# Interface mutations in a minibinder against DinB

The target is damage-inducible protein DinB from Stappiaceae.

Target sequence: MKAVLNMMMEYNRWANERLFADCERVPEEIYHRDMETEYGSIHKTLDHILLVDLLWLERFAGRGDKYPSFDETITDTFKELKARRQTTDEELSRFCQESTEVGLTRMVQFRTVLDPATIEQPVGGAIILLFHHQSHYRAQAQAQLSMQGYEPQILNLMFFQRQTGLGLMG

Starting binder sequence: DDDDDYIFLVLIFEMDEELQYLYYKLKLKFKKIEKERRDDDDDEDDEERDEEIREIIAFIIFLRALIFLLEAFLFFLIDFLFRNR

Predicted complex (target, then binder):
């Protein structure tokens, strides 16, 4: 359980670094251009990833929700977003590394915006679902890059595993 | 056998990533084609363009259905691996 979680955390960091390197090459006007997608621009798509990650980190720490909704914009510039992405990835990595096998079976409680009922989920499962959420919106950002003429880098999980040896047998 | 289950989780996650990228790319391509069609003052419909639009819509629907099934299985597998330990 913990070995897979740590591999997926390293993958998540690696994928974010590659995606942000691609976005750094994009002119400011294109990076902020409303493409009529769910969150509009590349910036707002990446900002949403960060917001959801920060919300979940507060839940794991038991500090409650600092963010009143999942549709806020919390950064204004690529530079600000990149710095906060890096800090947040270090915090997620520390949380994963410090978690015990028993700690990953602990139930986290939260409420969704759509349903006031309290939901319970194992911490380990919630972390994997958070990585899935990031992959979902990274895919949208990659499509946005491609449609603006900026070929995105490969973000395949298996390509990461072959490149690093992490999570492979032996 | 837990190792086999985790390998399967990784494979399903990888497949989902690939389908998500293709799905969003195709949706954006469709949006661009529809915008260009609206801006065209030509009264003559292009049968070849109409066929292309139908093919793109069919692929979008197919990919959405495939992603739905794959994500349903992914979420079941996550729940199985982490809840009943």
């Amino acid at each position: 359980m913990k070995a897979v979680l740590n591999m997926m955390m390293e993958y998540n960091r690696w994928a974010n670094e590659r995606l942000f390197a691609d976005c750094e090459r994009v002119p400011e006007e294109i990076y902020h251009r409303d493409m009529e997608t769910e969150y509009g621009s590349i910036h707002k798509t990446l900002d949403h990833i960060l917001l959801v990650d920060l919300l979940w980190l507060e839940r794991f720490a038991g500090r409650g929700d600092k963010y009143p909704s999942f549709d806020e914009t919390i950064t204004d510039t690529f530079k600000e977003l990149k710095a906060r992405r890096q800090t947040t990835d270090e915090e997620l990595s520390r949380f994963c590394q410090e978690s015990t096998e028993v700690g990953l079976t602990r139930m986290v409680q939260f409420r969704t915006v759509l349903d006031p009922a309290t939901i319970e989920q194992p911490v380990g499962g919630a972390i994997i679902l958070l990585f899935h959420h990031q992959s979902h919106y990274r895919a949208q950002a990659q499509a946005q890059l491609s449609m603006q003429g900026y070929e995105p880098q490969i973000l395949n999980l298996m390509f990461f595993q072959r490149q690093t040896g992490l999570g492979l047998m032996g | 056998d837990d190792d086999d289950d985790y390998i399967f989780l990784v494979l399903i996650f990888e497949m989902d990533e690939e389908l998500q990228y293709l799905y969003y790319k195709l949706k954006l391509k469709f949006k661009k084609i529809e915008k260009e069609r609206r801006d065209d003052d030509d009264d003559e419909d292009d049968e070849e363009r109409d066929e292309e639009i139908r093919e793109i819509i069919a692929f979008i629907i197919f990919l959405r259905a495939l992603i739905f099934l794959l994500e349903a299985f992914l979420f079941f597998l996550i729940d199985f691996l982490f809840r009943n330990r």

All structures and binding outcomes here are computational predictions, not measurements.

## Helix 2 and the middle of helix 1

The first candidate combines E71L and F82T, and predicted affinity decreases sharply. In the starting binder, Glu71 hydrogen-bonds to target His132, while Phe82 lies against target Met1, Pro122, Gly124, Gly125 and Ile128. Leucine cannot make that bond and threonine offers much less nonpolar surface, but the candidate cannot be placed reliably on the target, so either explanation is an inference. The starting design remains the parent sequence.

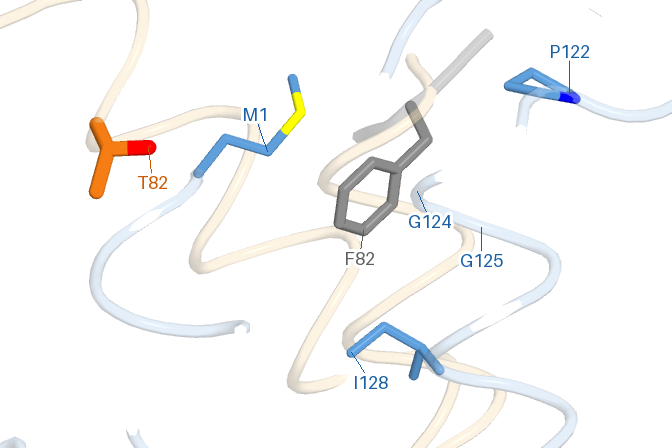
F82T overlaid on the earlier design's pose, with the old side chain gray, the new one orange, and target Met1, Pro122, Gly124, Gly125 and Ile128 blue. In every panel, a dashed line is a polar contact in that particular model; only those that persist from model to model count as bonds in the text.

Together, E17H and Q20W are predicted to improve binding. Binder Glu17 hydrogen-bonds to target Tyr11, Ser135 and the Leu157 backbone. Histidine instead bonds to target Gln142 and to both the side chain and backbone of Ser135, and rests against Arg138 and Ala139. Binder Trp20 preserves the hydrogen bond to target His136 and adds packing against it. Both rings may help by combining polar bonding with a broad surface. This candidate becomes the parent sequence.

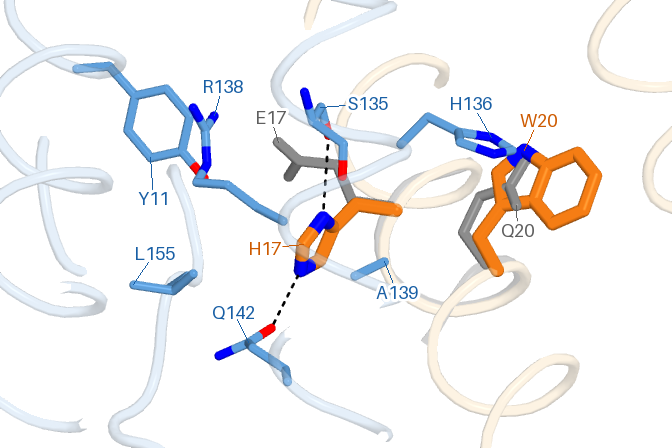
E17H and Q20W with target Tyr11, Ser135, His136, Arg138, Ala139 and Gln142.

## The two ends of the binder chain

With Y6W, I7N and L81I, predicted affinity is essentially unchanged. Binder Trp6 keeps target Met1 and Val4 and also reaches Ile128, whereas binder Asn7 gives up target Met169. Binder position 81 loses only a marginal contact with target Met1. The gains and losses may be minor or may cancel, and the mutations are not kept.

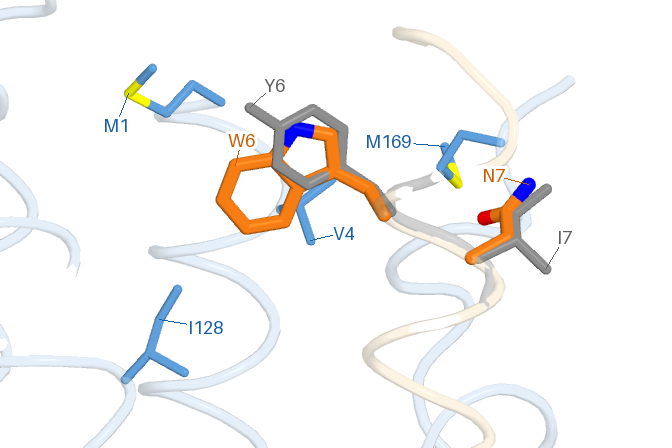
Y6W and I7N near target Met1, Val4, Ile128 and Met169.

E14F, F82L and R83M are predicted to impair binding. Binder Phe14 still touches target Asn156 and Leu157 but cannot reproduce glutamate's hydrogen bonds to them. Binder Leu82 no longer reaches target Leu5 or Ile128, and binder Met83 lacks arginine's contact with target Pro122. Lost polar bonding and reduced packing could both contribute.

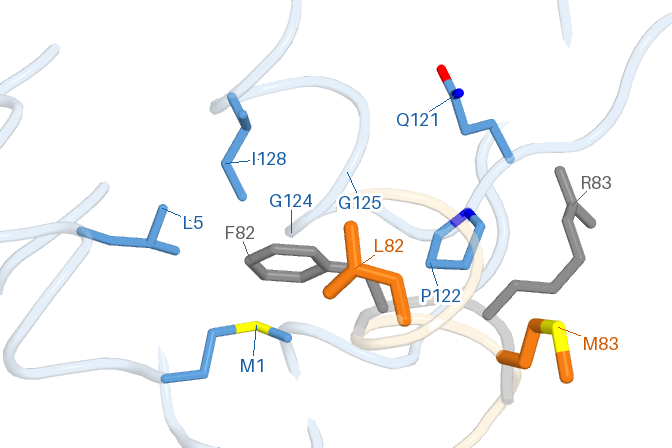
F82L and R83M beside target Met1, Leu5, Pro122, Gly124, Gly125 and Ile128.

Combining E14D, L28I and F82L leaves predicted affinity about level, and the parent sequence stands. Binder Asp14 hydrogen-bonds to the backbones of target Leu157 and Met158, and binder Ile28 adds target Thr37 to the contacts leucine makes. Binder Leu82 retains only target Met1. Leucine there may be a modest liability that the other mutations offset, or simply tolerable.

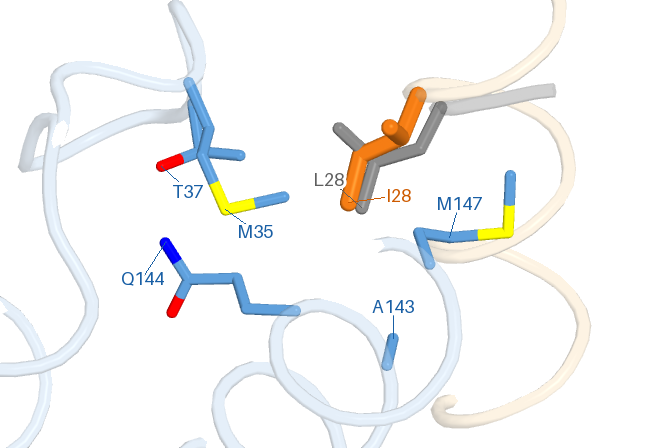
L28I among target Met35, Thr37, Ala143, Gln144 and Met147.

F82Y with R83I is predicted to diminish binding. Binder Tyr82 leaves the patch formed by target Met1, Leu5, Gly124, Gly125 and Ile128 and only grazes Pro122, while binder Ile83 makes no lasting contact. The added hydroxyl may be hard to bury on this nonpolar surface, although its effect cannot be separated from the loss of arginine.

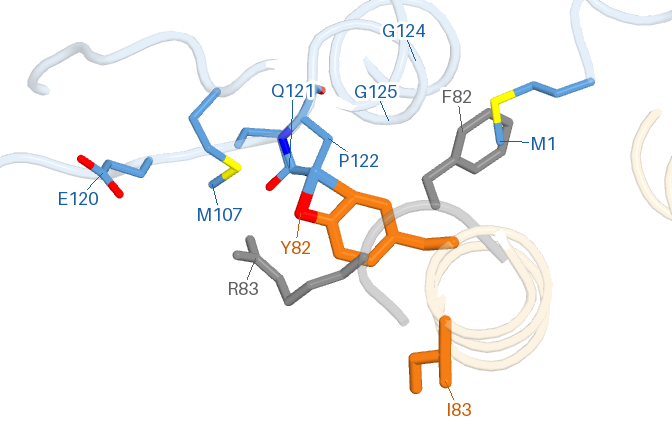
F82Y and R83I with target Met1, Glu120, Gln121, Pro122, Gly124 and Gly125.

When V10S accompanies F82L, predicted affinity decreases. Binder Ser10 still meets target Leu157, as valine does, but presents a hydroxyl to a hydrocarbon side chain. Binder Leu82 again holds only target Met1, and binder Ile78 slips off target Gly125. Poorer nonpolar packing by both helices is a plausible cause.

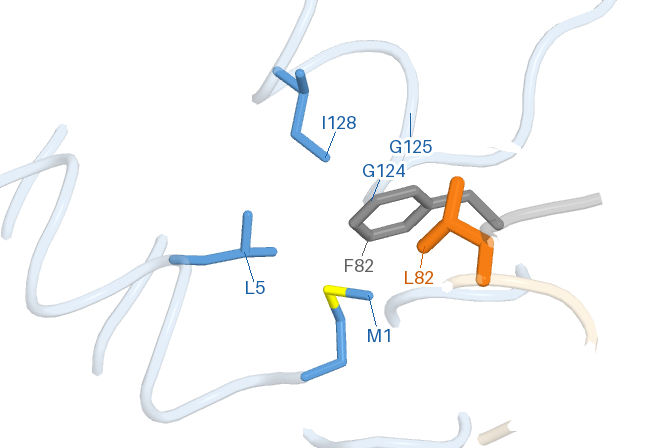
F82L beside target Met1, Leu5, Gly124, Gly125 and Ile128.

I7R, E71P and F82A are predicted to impair binding severely. No dependable model of the complex emerges, so the new contacts are unknown. The replaced binder residues engage target Met169, His132 and the patch around Gly125, respectively. Alanine is probably too small to cover that patch, and proline may also distort helix 2 because it lacks a backbone amide hydrogen.

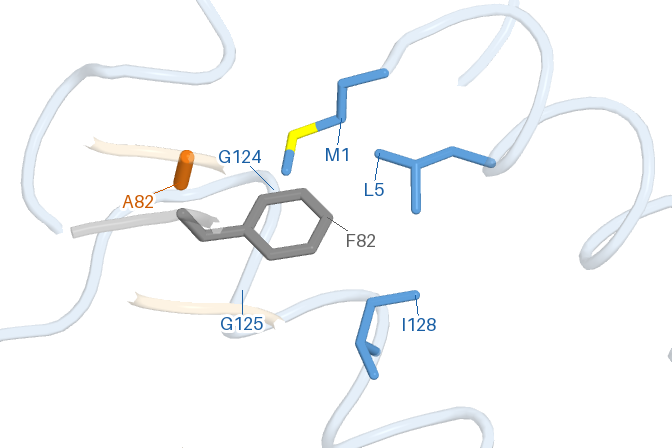
F82A with target Met1, Leu5, Gly124, Gly125 and Ile128.

## The target surface from Gly125 to Met147

For Y21S with I78V, predicted affinity decreases. Binder Tyr21 spans target Gln142, Ala143 and Pro152, whereas serine only brushes Ala139. Nearby, binder His17 and Trp20 lose their hydrogen bonds to target Gln142 and His136. Binder Val78 keeps target Gly125 and Ile128 and adds Leu129. The contact losses cluster around the missing ring, but neither mutation is tested alone.

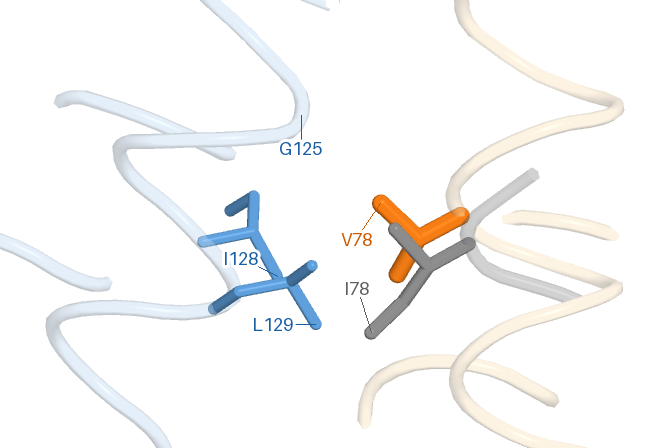
I78V against target Gly125, Ile128 and Leu129.

V10I, F13Y and Y24F make no appreciable difference to predicted affinity and are not carried forward. Binder Ile10 gains target Met7, and binder Tyr13 keeps phenylalanine's packing while bonding to the backbone of target Phe131. Binder Phe24 loses its hydrogen bond to target His136 but stays against His136 and Gln140, suggesting that the ring matters more than the hydroxyl.

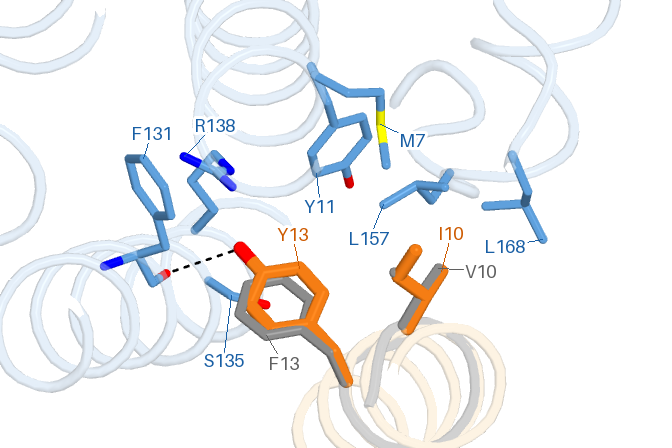
F13Y and V10I with target Met7, Tyr11, Phe131, Ser135 and Leu157.

A candidate carrying Y24I, I78F and R83Q is predicted to diminish binding. Binder Ile24 touches target Gln140 and Ala143 but loses His136 entirely, and binder Gln83 lets go of target Pro122. Binder Phe78 spreads onto target Gln121 and Leu129, yet binder Phe13 loses target Met8 and Ser135. The combination may shift how helix 1 sits.

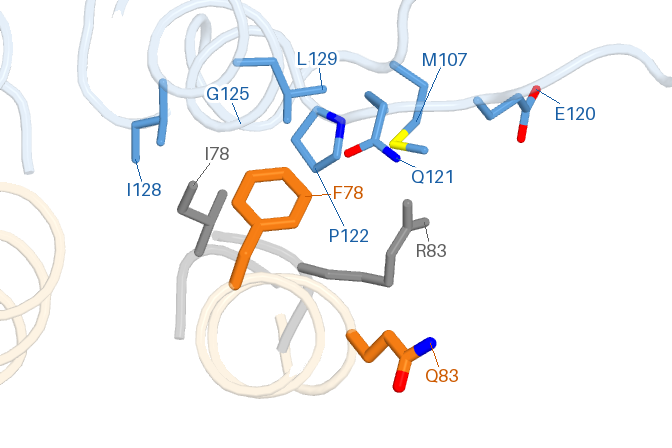
I78F and R83Q near target Gln121, Pro122, Gly125, Ile128 and Leu129.

L28A, F75I and F82E bring a large decrease in predicted affinity. Binder Ala28 keeps target Met147 but falls short of Met35, Ala143 and Gln144, and binder Ile75 loses target Leu129 and His132. Binder Glu82 leaves the nonpolar patch to bond with target Gln121 and touch Pro122. That polar bond apparently cannot repay such widespread loss of packing.

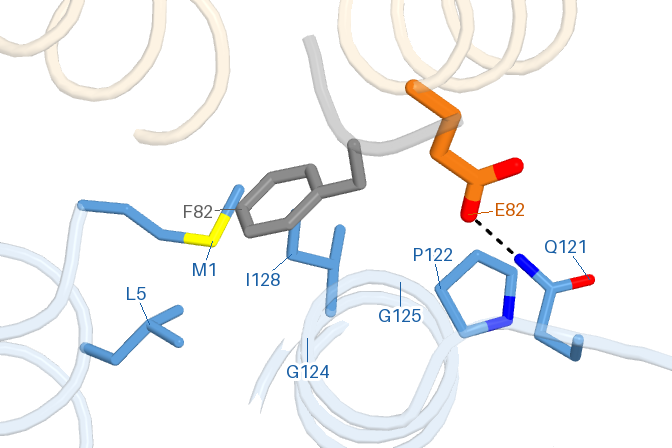
F82E with target Met1, Leu5, Gln121, Pro122, Gly125 and Ile128.

## The surroundings of target Leu157 and His132

V10F, E14D and K32R are predicted to boost binding. Where binder Val10 touches only target Leu157, phenylalanine also reaches Val4, Met7, Met8, Gln161 and Met169. Binder Asp14 trades a hydrogen bond to target Asn156 for one to the Met158 backbone, and binder Arg32 just grazes target Met147. An aromatic ring suits this methionine-rich surface and may explain the gain, although the mutations are not separated. All three enter the parent sequence.

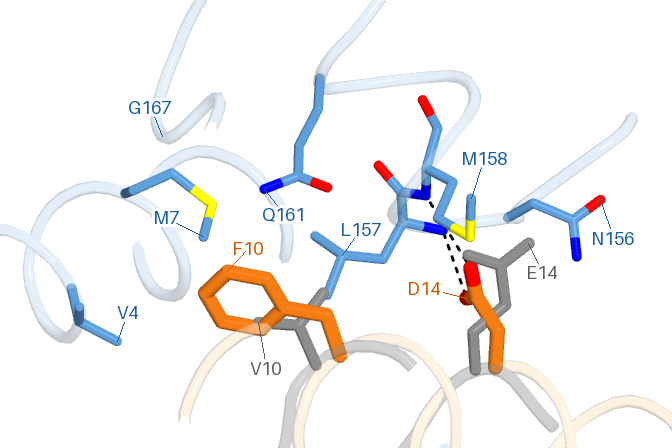
V10F and E14D with target Val4, Met7, Asn156, Leu157, Met158 and Gln161.

With F10M and E71A, predicted affinity decreases. Binder Met10 retains only target Met7 and Leu157, so the flexible chain seems to fill this site less fully than the ring. Binder Ala71 cannot hydrogen-bond to target His132, and binder Phe75 also loses touch with that histidine. Either site could account for the decline.

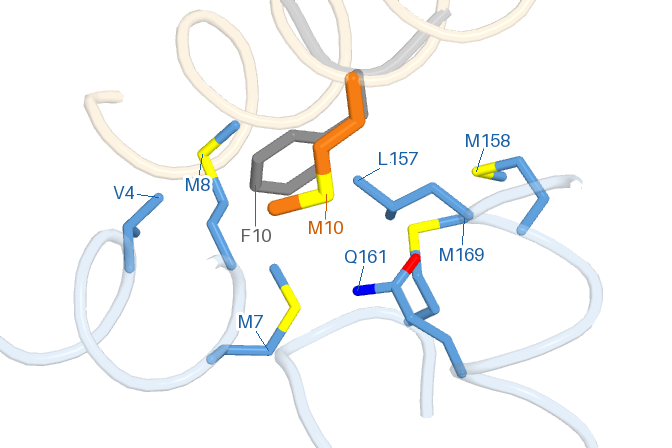
F10M among target Val4, Met7, Met8, Leu157, Gln161 and Met169.

I7N and F13M are predicted to leave binding much as it is, and the parent sequence is retained. Binder Asn7 keeps only a faint contact with target Met169. Binder Met13 holds target Met8 and Phe131 but gives up Tyr11, His132, Ser135 and Leu157. The contacts do not explain why these losses cost so little.

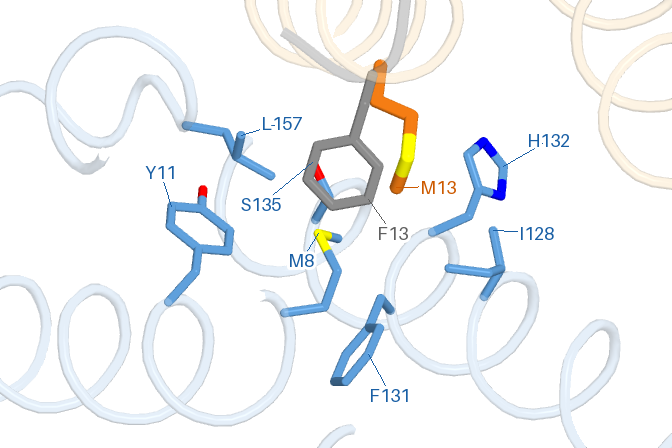
F13M with target Met8, Tyr11, Phe131, His132, Ser135 and Leu157.

F13S, Y24L and F82W are predicted to diminish binding greatly. Binder Ser13 hydrogen-bonds to target His132 but supplies none of the ring's packing, including the Met8 and Phe131 contacts that methionine preserves. Binder Leu24 loses target His136. Binder Trp82 exchanges target Leu5 and Ile128 for Thr105 and Pro122, perhaps because it is too bulky to sit as phenylalanine does.

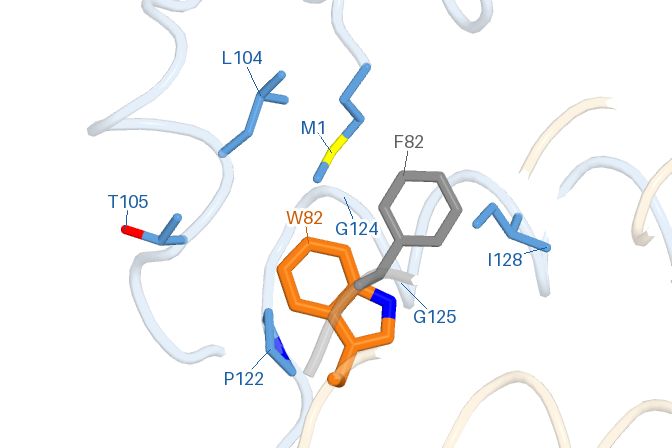
F82W beside target Met1, Thr105, Pro122, Gly124, Gly125 and Ile128.

With D14V, W20Q and E71Y, predicted affinity decreases steeply. Binder Val14 touches target Leu157 but cannot bond to the Leu157 and Met158 backbones. Binder Tyr71 leans on target His132 without glutamate's hydrogen bond, while binder Gln20 still bonds to and packs against target His136. Removal of the two carboxylates is a likely, though unisolated, cause.

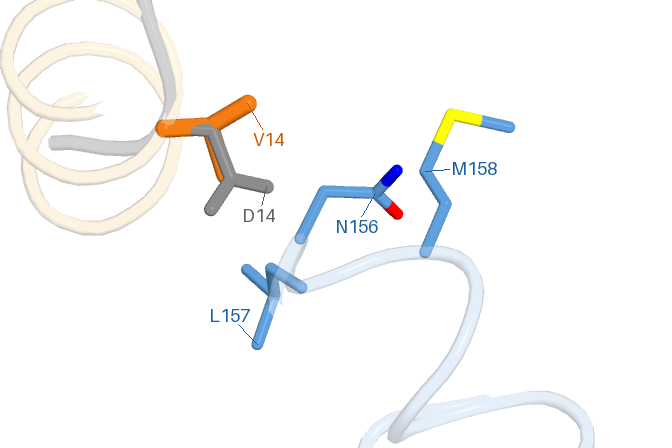
D14V with target Asn156, Leu157 and Met158.

## The interface as a whole

The best design carries V10F, E14D, E17H, Q20W and K32R. Its predicted affinity is far higher than that of the starting design, and its interface is modelled with confidence.

Final binder sequence: DDDDDYIFLFLIFDMDHELWYLYYKLKLKFKRIEKERRDDDDDEDDEERDEEIREIIAFIIFLRALIFLLEAFLFFLIDFLFRNR

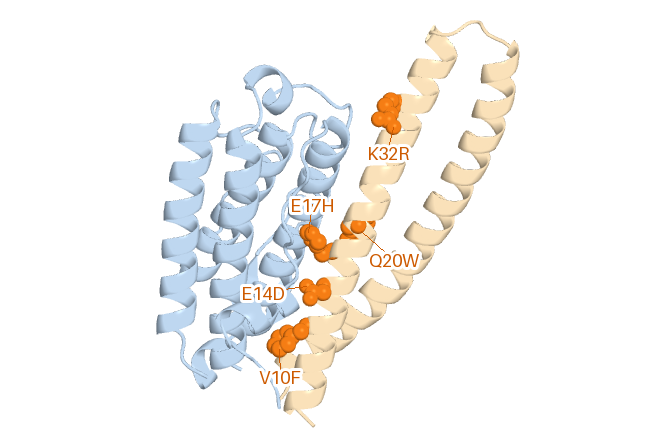
The whole final complex, with the target pale blue, the binder pale orange, and side chains that differ from the start as orange spheres.

The predictions favor large nonpolar side chains at several anchors. Binder Phe10 covers the surface around target Met7 and Leu157, and binder Phe82 covers the patch around target Gly125. Binder position 13 accepts phenylalanine, tyrosine or methionine against target Met8 and Phe131. Favored designs also keep aromatic rings at binder positions 21, 24 and 75, and leucine or isoleucine at 28.

Among polar contacts, the predictions favor an acidic residue at binder position 14 facing the target Leu157 backbone, and binder Glu71 facing target His132. They also favor binder His17 and Trp20 together, against target Ser135, Gln142 and His136.

The changes to avoid, each seen only in combination with others, are losing the carboxylate at binder position 14 or 71, serine at 10, 13 or 21, and an aliphatic residue at 24. At binder position 82, small, charged or bulkier replacements all accompany lower predicted affinity, and leucine is at best neutral.